Researcher: The target is an SMI1/KNR4 family protein from Streptosporangiaceae.

Target sequence: MTMQPPDITWLCGEYAEELYSFIYVRATPEQVIARLGGRWEDFTPGPFPDDPDYYSHAGPLGVASIGDWTFVFDPDWLGTREDVITRLSEGTRLVSQAALAIKCLDYFYWCEDGEIRCAWGGDEGYLTEIPAELVDTMAEIDRLYPSGPRLYKGPAFLLVEHLTGIRVTEQLLKSSTFMWGVVPEPATS

Starting binder: PLKFDIEIDDRDLAKAYRLFLAYLRETGRYDEFFGKDAPFSEENQIRLLDMFREFAEKYMEEKRR

Computed backbone of the complex, before any changes:
């Protein structure tokens, strides 16, 4: 299969303003919120935010169904907490990605049934061995992005698509029904 | 590279930056650094990083109290 680079210009501005965190869980939004310690009755419907505020928004966590998956808009970077993502992935698959370009911070996780299968941590690169089943996929991605094979931006979104079947676009998110609310801060580790 | 006098974990740093960008928009200074006509210069990068460093350190001081 031939991969096509995604258009993420709607999400990424100039180098220093890139900031996002997304979690993908193959479960319902209500199940995801419960596993995060939240209460579904506290969540209210609302649209995915318009342009420049969605990554600078200090607001609540958002969840939306996309097929069999829940997409989580994650402003508090819960997706970088290993205790959180392993719990969220119990009995299912989770993928998470986060980026803060001003300090070259980027994270990528793939979890299955409470176990981390692949982890990427910015300047350290892979925090795990590259799983054998991803070797060919990562080689293709690196060919498409030869100047800097890092697992963020285009490369990360391609791996998300490989693992979830979801090609994330601005139109997809804006056409989705989001529920917005807060969940408890996870315990200090 | 951006460096701080205090320890800031990655989640706190990301939150501080999100709040910093909101602050820049609220005060009308966002376009100064990120607008179409903003100068792409080392001097402006240093200024942005200095402003963010100060903002983040104040954020962490207030959080600790």

Modeller: Every structure and outcome here is a computed prediction, untested by experiment.

Researcher: Binder Arg11, in helix 1, hydrogen-bonds to the backbone of target Asp76, lies against Trp77 and the like-charged Arg81, and forms a salt bridge with Glu185. Would one anticipate the R11F mutant to bind less well than the starting design?

Modeller: Yes, far weaker binding is anticipated, with no reliable docking. A phenyl ring can supply neither the hydrogen bond nor the salt bridge, which probably explains the loss.

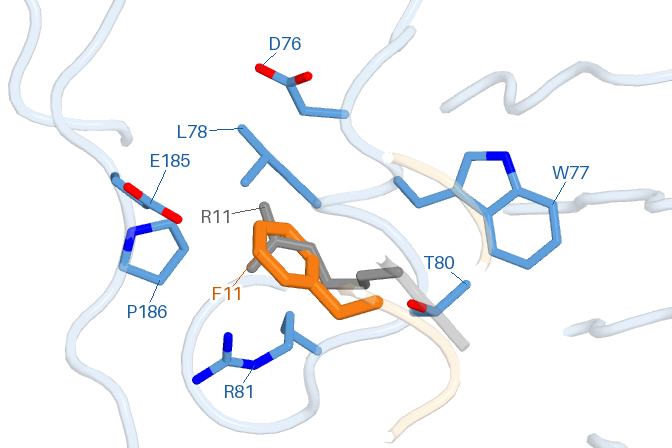
R11F near target Asp76, Trp77, Arg81 and Glu185, with the old side chain gray, the new one orange and target residues blue. The close-ups each come from a single predicted structure, whose polar contacts are dashed; the text counts only contacts that most of the models share.

Researcher: Would R11E, reversing the charge beside target Arg81, be considered an affinity-maturing mutation?

Modeller: No, it sharply erodes predicted affinity, and the binder's placement becomes uncertain. Glutamate might complement Arg81, but it would face the target's acidic Asp76 and Glu185, which seem to matter more.

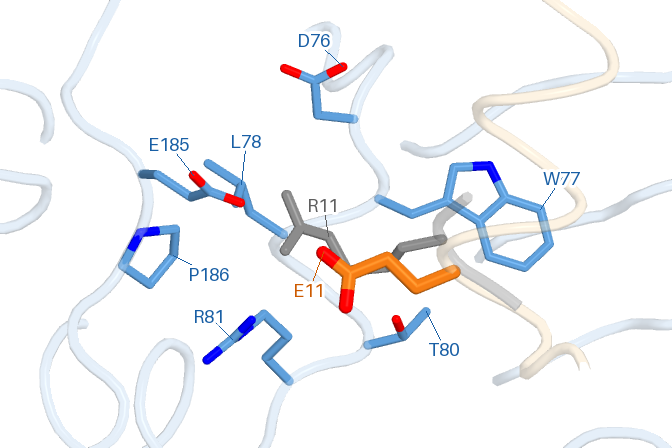
R11E among target Asp76, Trp77, Arg81 and Glu185.

Researcher: I'm deciding whether to order R11M with F40H. Binder Phe40 sits in a loop and touches target Glu14. Is this mutant better or worse than the running best?

Modeller: Much worse; predicted binding drops. Met11 keeps only the packing against target Arg81, while His40 meets target Tyr15. I suspect the missing polar bonds at position 11, though the mutations' effects can't be separated.

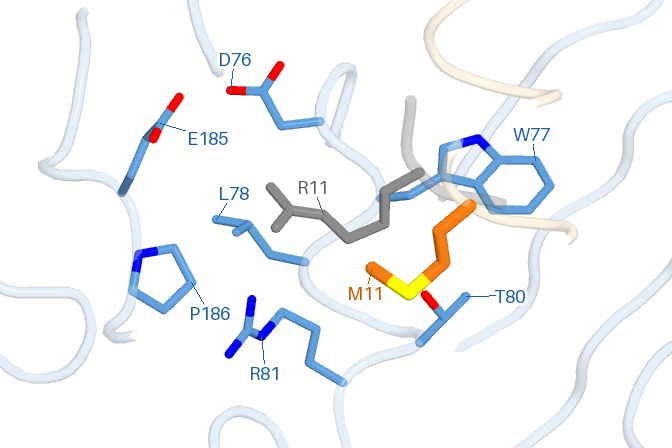
R11M beside target Arg81, with Asp76, Trp77 and Glu185 also drawn.

Researcher: Binder Ala14 in helix 1 rests on target Trp77, and binder Leu49 in helix 3 on target Ile102. Would A14R with L49P bind better or worse than the running best?

Modeller: Far worse, by prediction, and no convincing complex forms. Arginine may be too large for alanine's place, and proline tends to break helices. Either could be responsible.

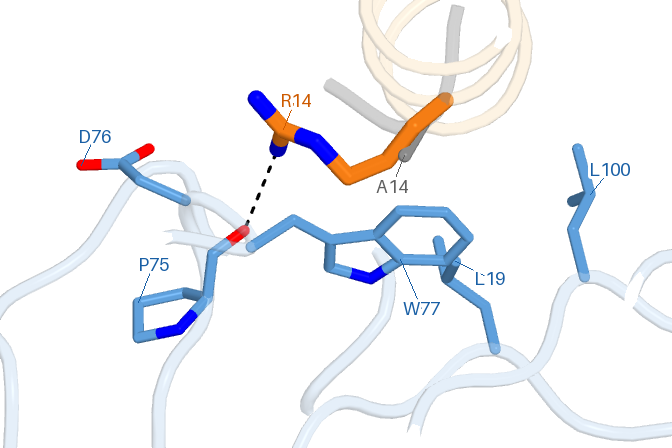
A14R near target Leu19, Pro75, Trp77 and Leu100.

Researcher: How does R11E look for binding when paired with L49M, at that same Ile102 contact on the target?

Modeller: Very poor; modelled binding deteriorates and the docking is unreliable. R11E does this alone, so we learn only that methionine doesn't rescue it.

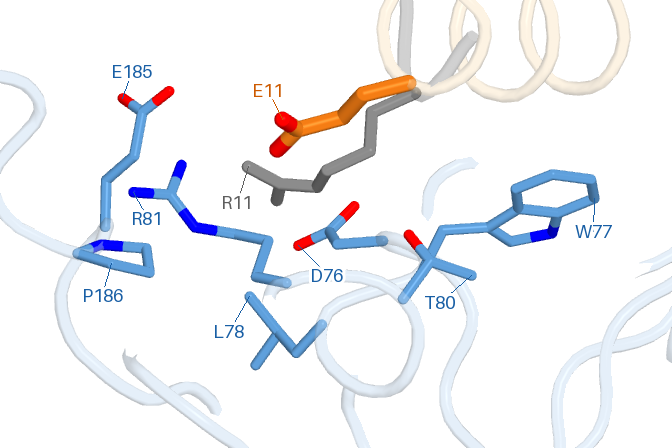
R11E from the double mutant, near target Asp76, Arg81 and Glu185.

Researcher: Is L49I alone predicted to strengthen or weaken binding?

Modeller: Neither; predicted binding stays about the same. Ile49 touches target Ile102 as leucine does, suggesting that a similar hydrophobic side chain serves equally well. The starting design remains the running best.

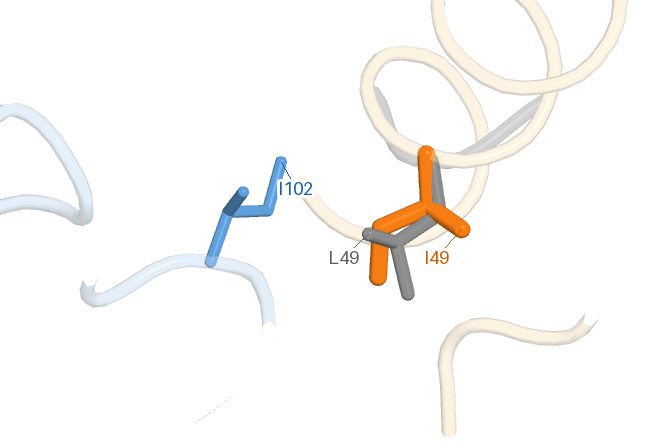
L49I next to target Ile102.

Researcher: Binder Leu21, in helix 1, only grazes target Ser56. Would one anticipate L21G together with R11K to bind less well than the running best?

Modeller: Yes, much weaker binding is anticipated, without a dependable binding position. Lysine keeps the charge but lacks arginine's reach and flat, hydrogen-bonding tip. Glycine may also loosen the helix, so lysine alone can't be blamed.

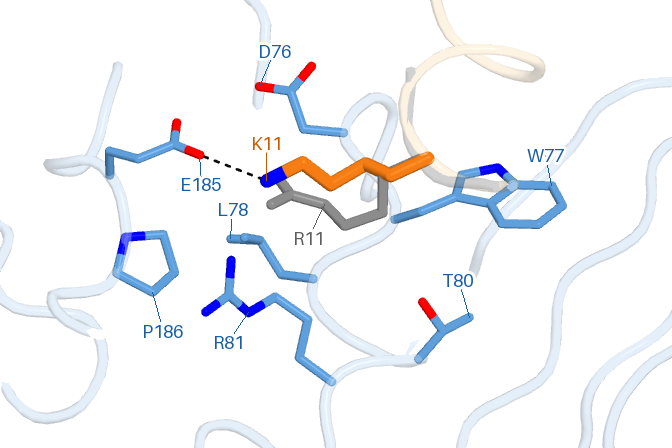
R11K near target Asp76, Trp77, Arg81 and Glu185.

Researcher: Binder Lys15, also in helix 1, just brushes target Asp76. Would K15I count as affinity-maturing?

Modeller: Yes, it matures predicted affinity, and this mutant becomes the running best. Ile15 sits against target Asp76. Lysine makes no salt bridge there despite its charge, so a stiffer side chain that fits against the target's loop may be more useful.

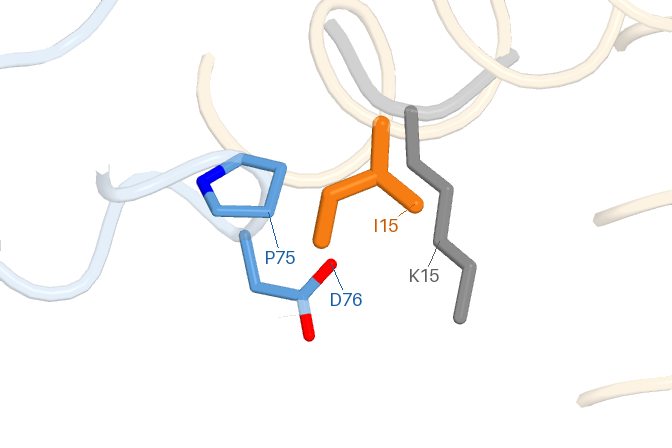
K15I beside target Pro75 and Asp76.

Researcher: Suppose I order R11L with L49P on that background, changing the binder's contacts with target Glu185 and Ile102. Is it better or worse than the running best?

Modeller: Far worse; predicted binding falls and the binder finds no consistent placement. Leucine can't make arginine's polar bonds, and proline probably distorts helix 3. Their shares of the damage are unknown.

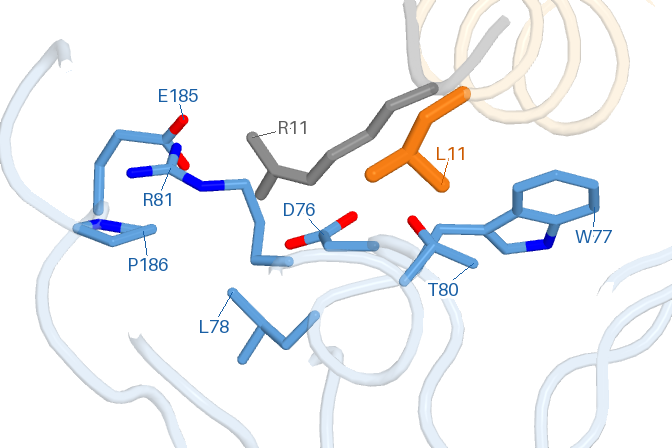
R11L laid onto the earlier design's pose, near target Asp76, Trp77, Arg81 and Glu185.

Researcher: In the running best, neither binder Phe40 nor binder Leu48, in helix 3, touches the target consistently. Would F40R with L48K bind better or worse?

Modeller: Better, by prediction, so both mutations join K15I in the running best. Arg40 lies against target Tyr15, and Lys48 forms a salt bridge with target Glu17, which also gains a hydrogen bond from binder Tyr17. Long, positive side chains plausibly suit this aromatic and acidic loop, but the credit belongs to the pair.

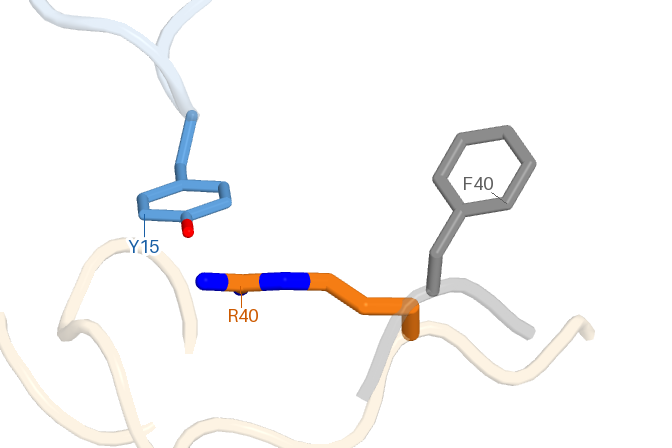
F40R next to target Tyr15.

Researcher: Binder Arg18, in helix 1, contacts target Tyr55 and Pro75, hydrogen-bonds to the backbones of His57 and Pro75, and forms a salt bridge with Asp76. How does R18L look for binding?

Modeller: Very poor; computed binding deteriorates, leaving no trustworthy complex. Leucine has neither charge nor side-chain hydrogen-bond donors, so it likely gives up a link between two target loops.

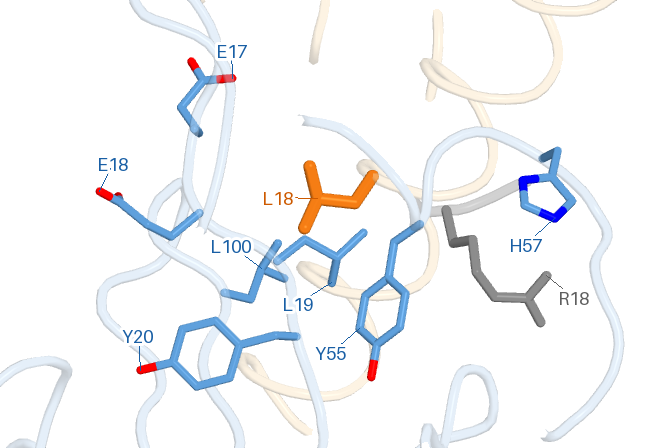
R18L laid onto the earlier design's pose, near target Leu19, Tyr55 and His57.

Researcher: Binder Phe34, in helix 2, touches target Ala16. Is F34M with A14L, at the contact with target Trp77, predicted to strengthen or weaken binding?

Modeller: It's predicted to weaken it greatly, and the docking becomes uncertain. Both mutants with a larger residue at position 14 fare badly, which suggests crowding, although each carries a second mutation.

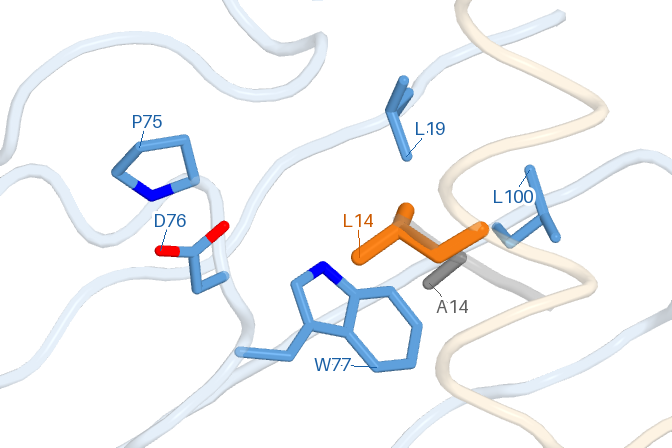
A14L near target Leu19, Pro75, Trp77 and Leu100.

Researcher: Binder Leu13, in helix 1, nestles against target Leu100 and Lys103. Would one anticipate L13A with F34A to bind less well than the running best?

Modeller: Yes, weaker binding is anticipated. Ala13 hardly reaches those target residues, and Ala34 touches target Glu17 instead of Ala16. Binder Phe4 picks up target Lys103, but binder Tyr30 loses its hydrogen bond to target Asp53. Reduced hydrophobic packing is a likely cause, from either mutation or both.

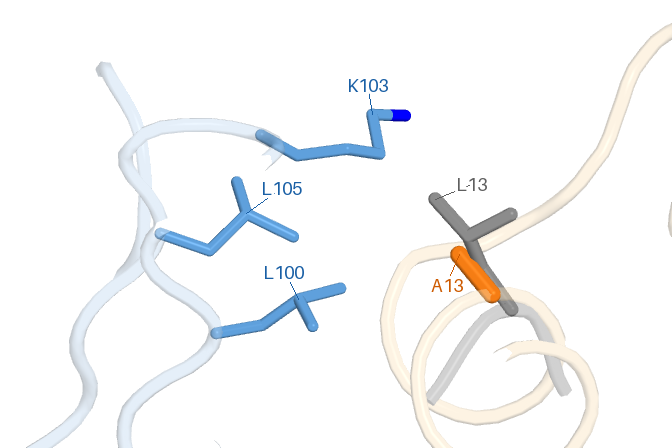
L13A near target Leu100, Lys103 and Leu105.

Researcher: Binder Leu2, in the N-terminal loop, leans on target Lys103. Would L2V be considered affinity-maturing?

Modeller: No, predicted affinity stays about flat, so Leu2 is kept. The shorter valine has no lasting target contact, while binder Tyr30 gains packing against target Asp53. The contact at position 2 seems dispensable.

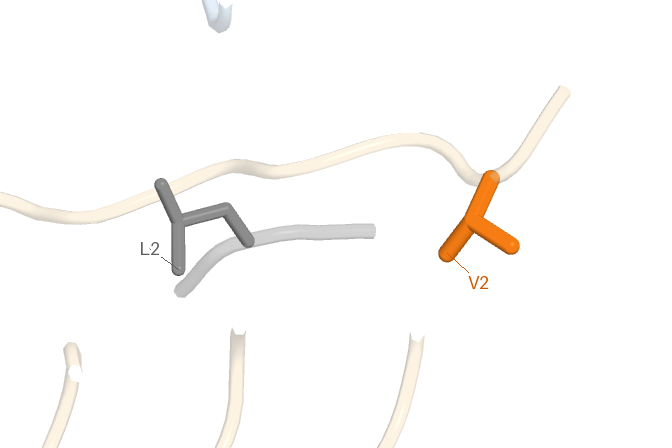
L2V, with the old binder laid onto the new pose and no target residue close enough to draw.

Researcher: I'm weighing an order for L13I with Q45E. Binder Leu13 touches target Leu100 and Lys103, and binder Gln45, in helix 3, skims target Glu17. Better or worse than the running best?

Modeller: Neither; predicted binding is about the same, and the mutations aren't kept. Ile13 retains target Lys103 but not Leu100, Glu45 puts a like charge near target Glu17, and binder Phe34 loses target Ala16. These look like drawbacks, so the contacts don't explain the even result.

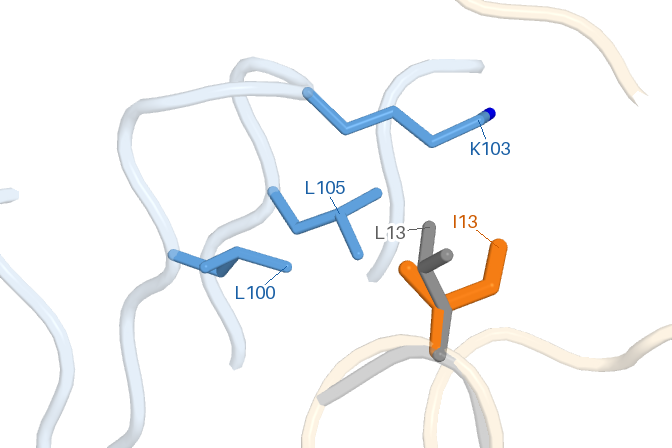
L13I near target Leu100, Lys103 and Leu105.

Researcher: Which design is best overall?

Modeller: The one carrying K15I, F40R and L48K. It is predicted to bind far better than the start, with a confidently modelled interface.

Final binder: PLKFDIEIDDRDLAIAYRLFLAYLRETGRYDEFFGKDAPRSEENQIRKLDMFREFAEKYMEEKRR

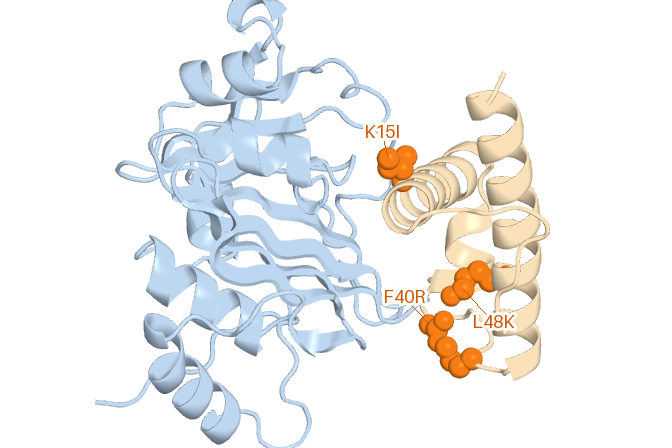
The whole final complex, with the target pale blue, the binder pale orange and side chains that differ from the start as orange spheres.

Researcher: What does this target want from a binder?

Modeller: The predictions favor an interface carried by helix 1, with arginine at binder positions 11 and 18 to reach target Glu185 and Asp76 and hydrogen-bond to the target's backbone. They also favor isoleucine at 15 against target Asp76 and, on evidence from paired mutations, a small residue at 14 against target Trp77 and a sizeable hydrophobic one at 13.

Around that core, they favor binder Arg40 and Lys48 together, facing target Tyr15 and Glu17. Binder Asp10 hydrogen-bonds to target Tyr107, and binder Arg25 pairs with target Asp51 and Asp53, though neither position is varied here. Binder position 49 accepts leucine or isoleucine, and position 2 leucine or valine.

Above all, the predictions argue against replacing Arg11 or Arg18 in the binder. Less certainly, they argue against bulk at 14, trimming both 13 and 34 to alanine, and proline or glycine within the helices.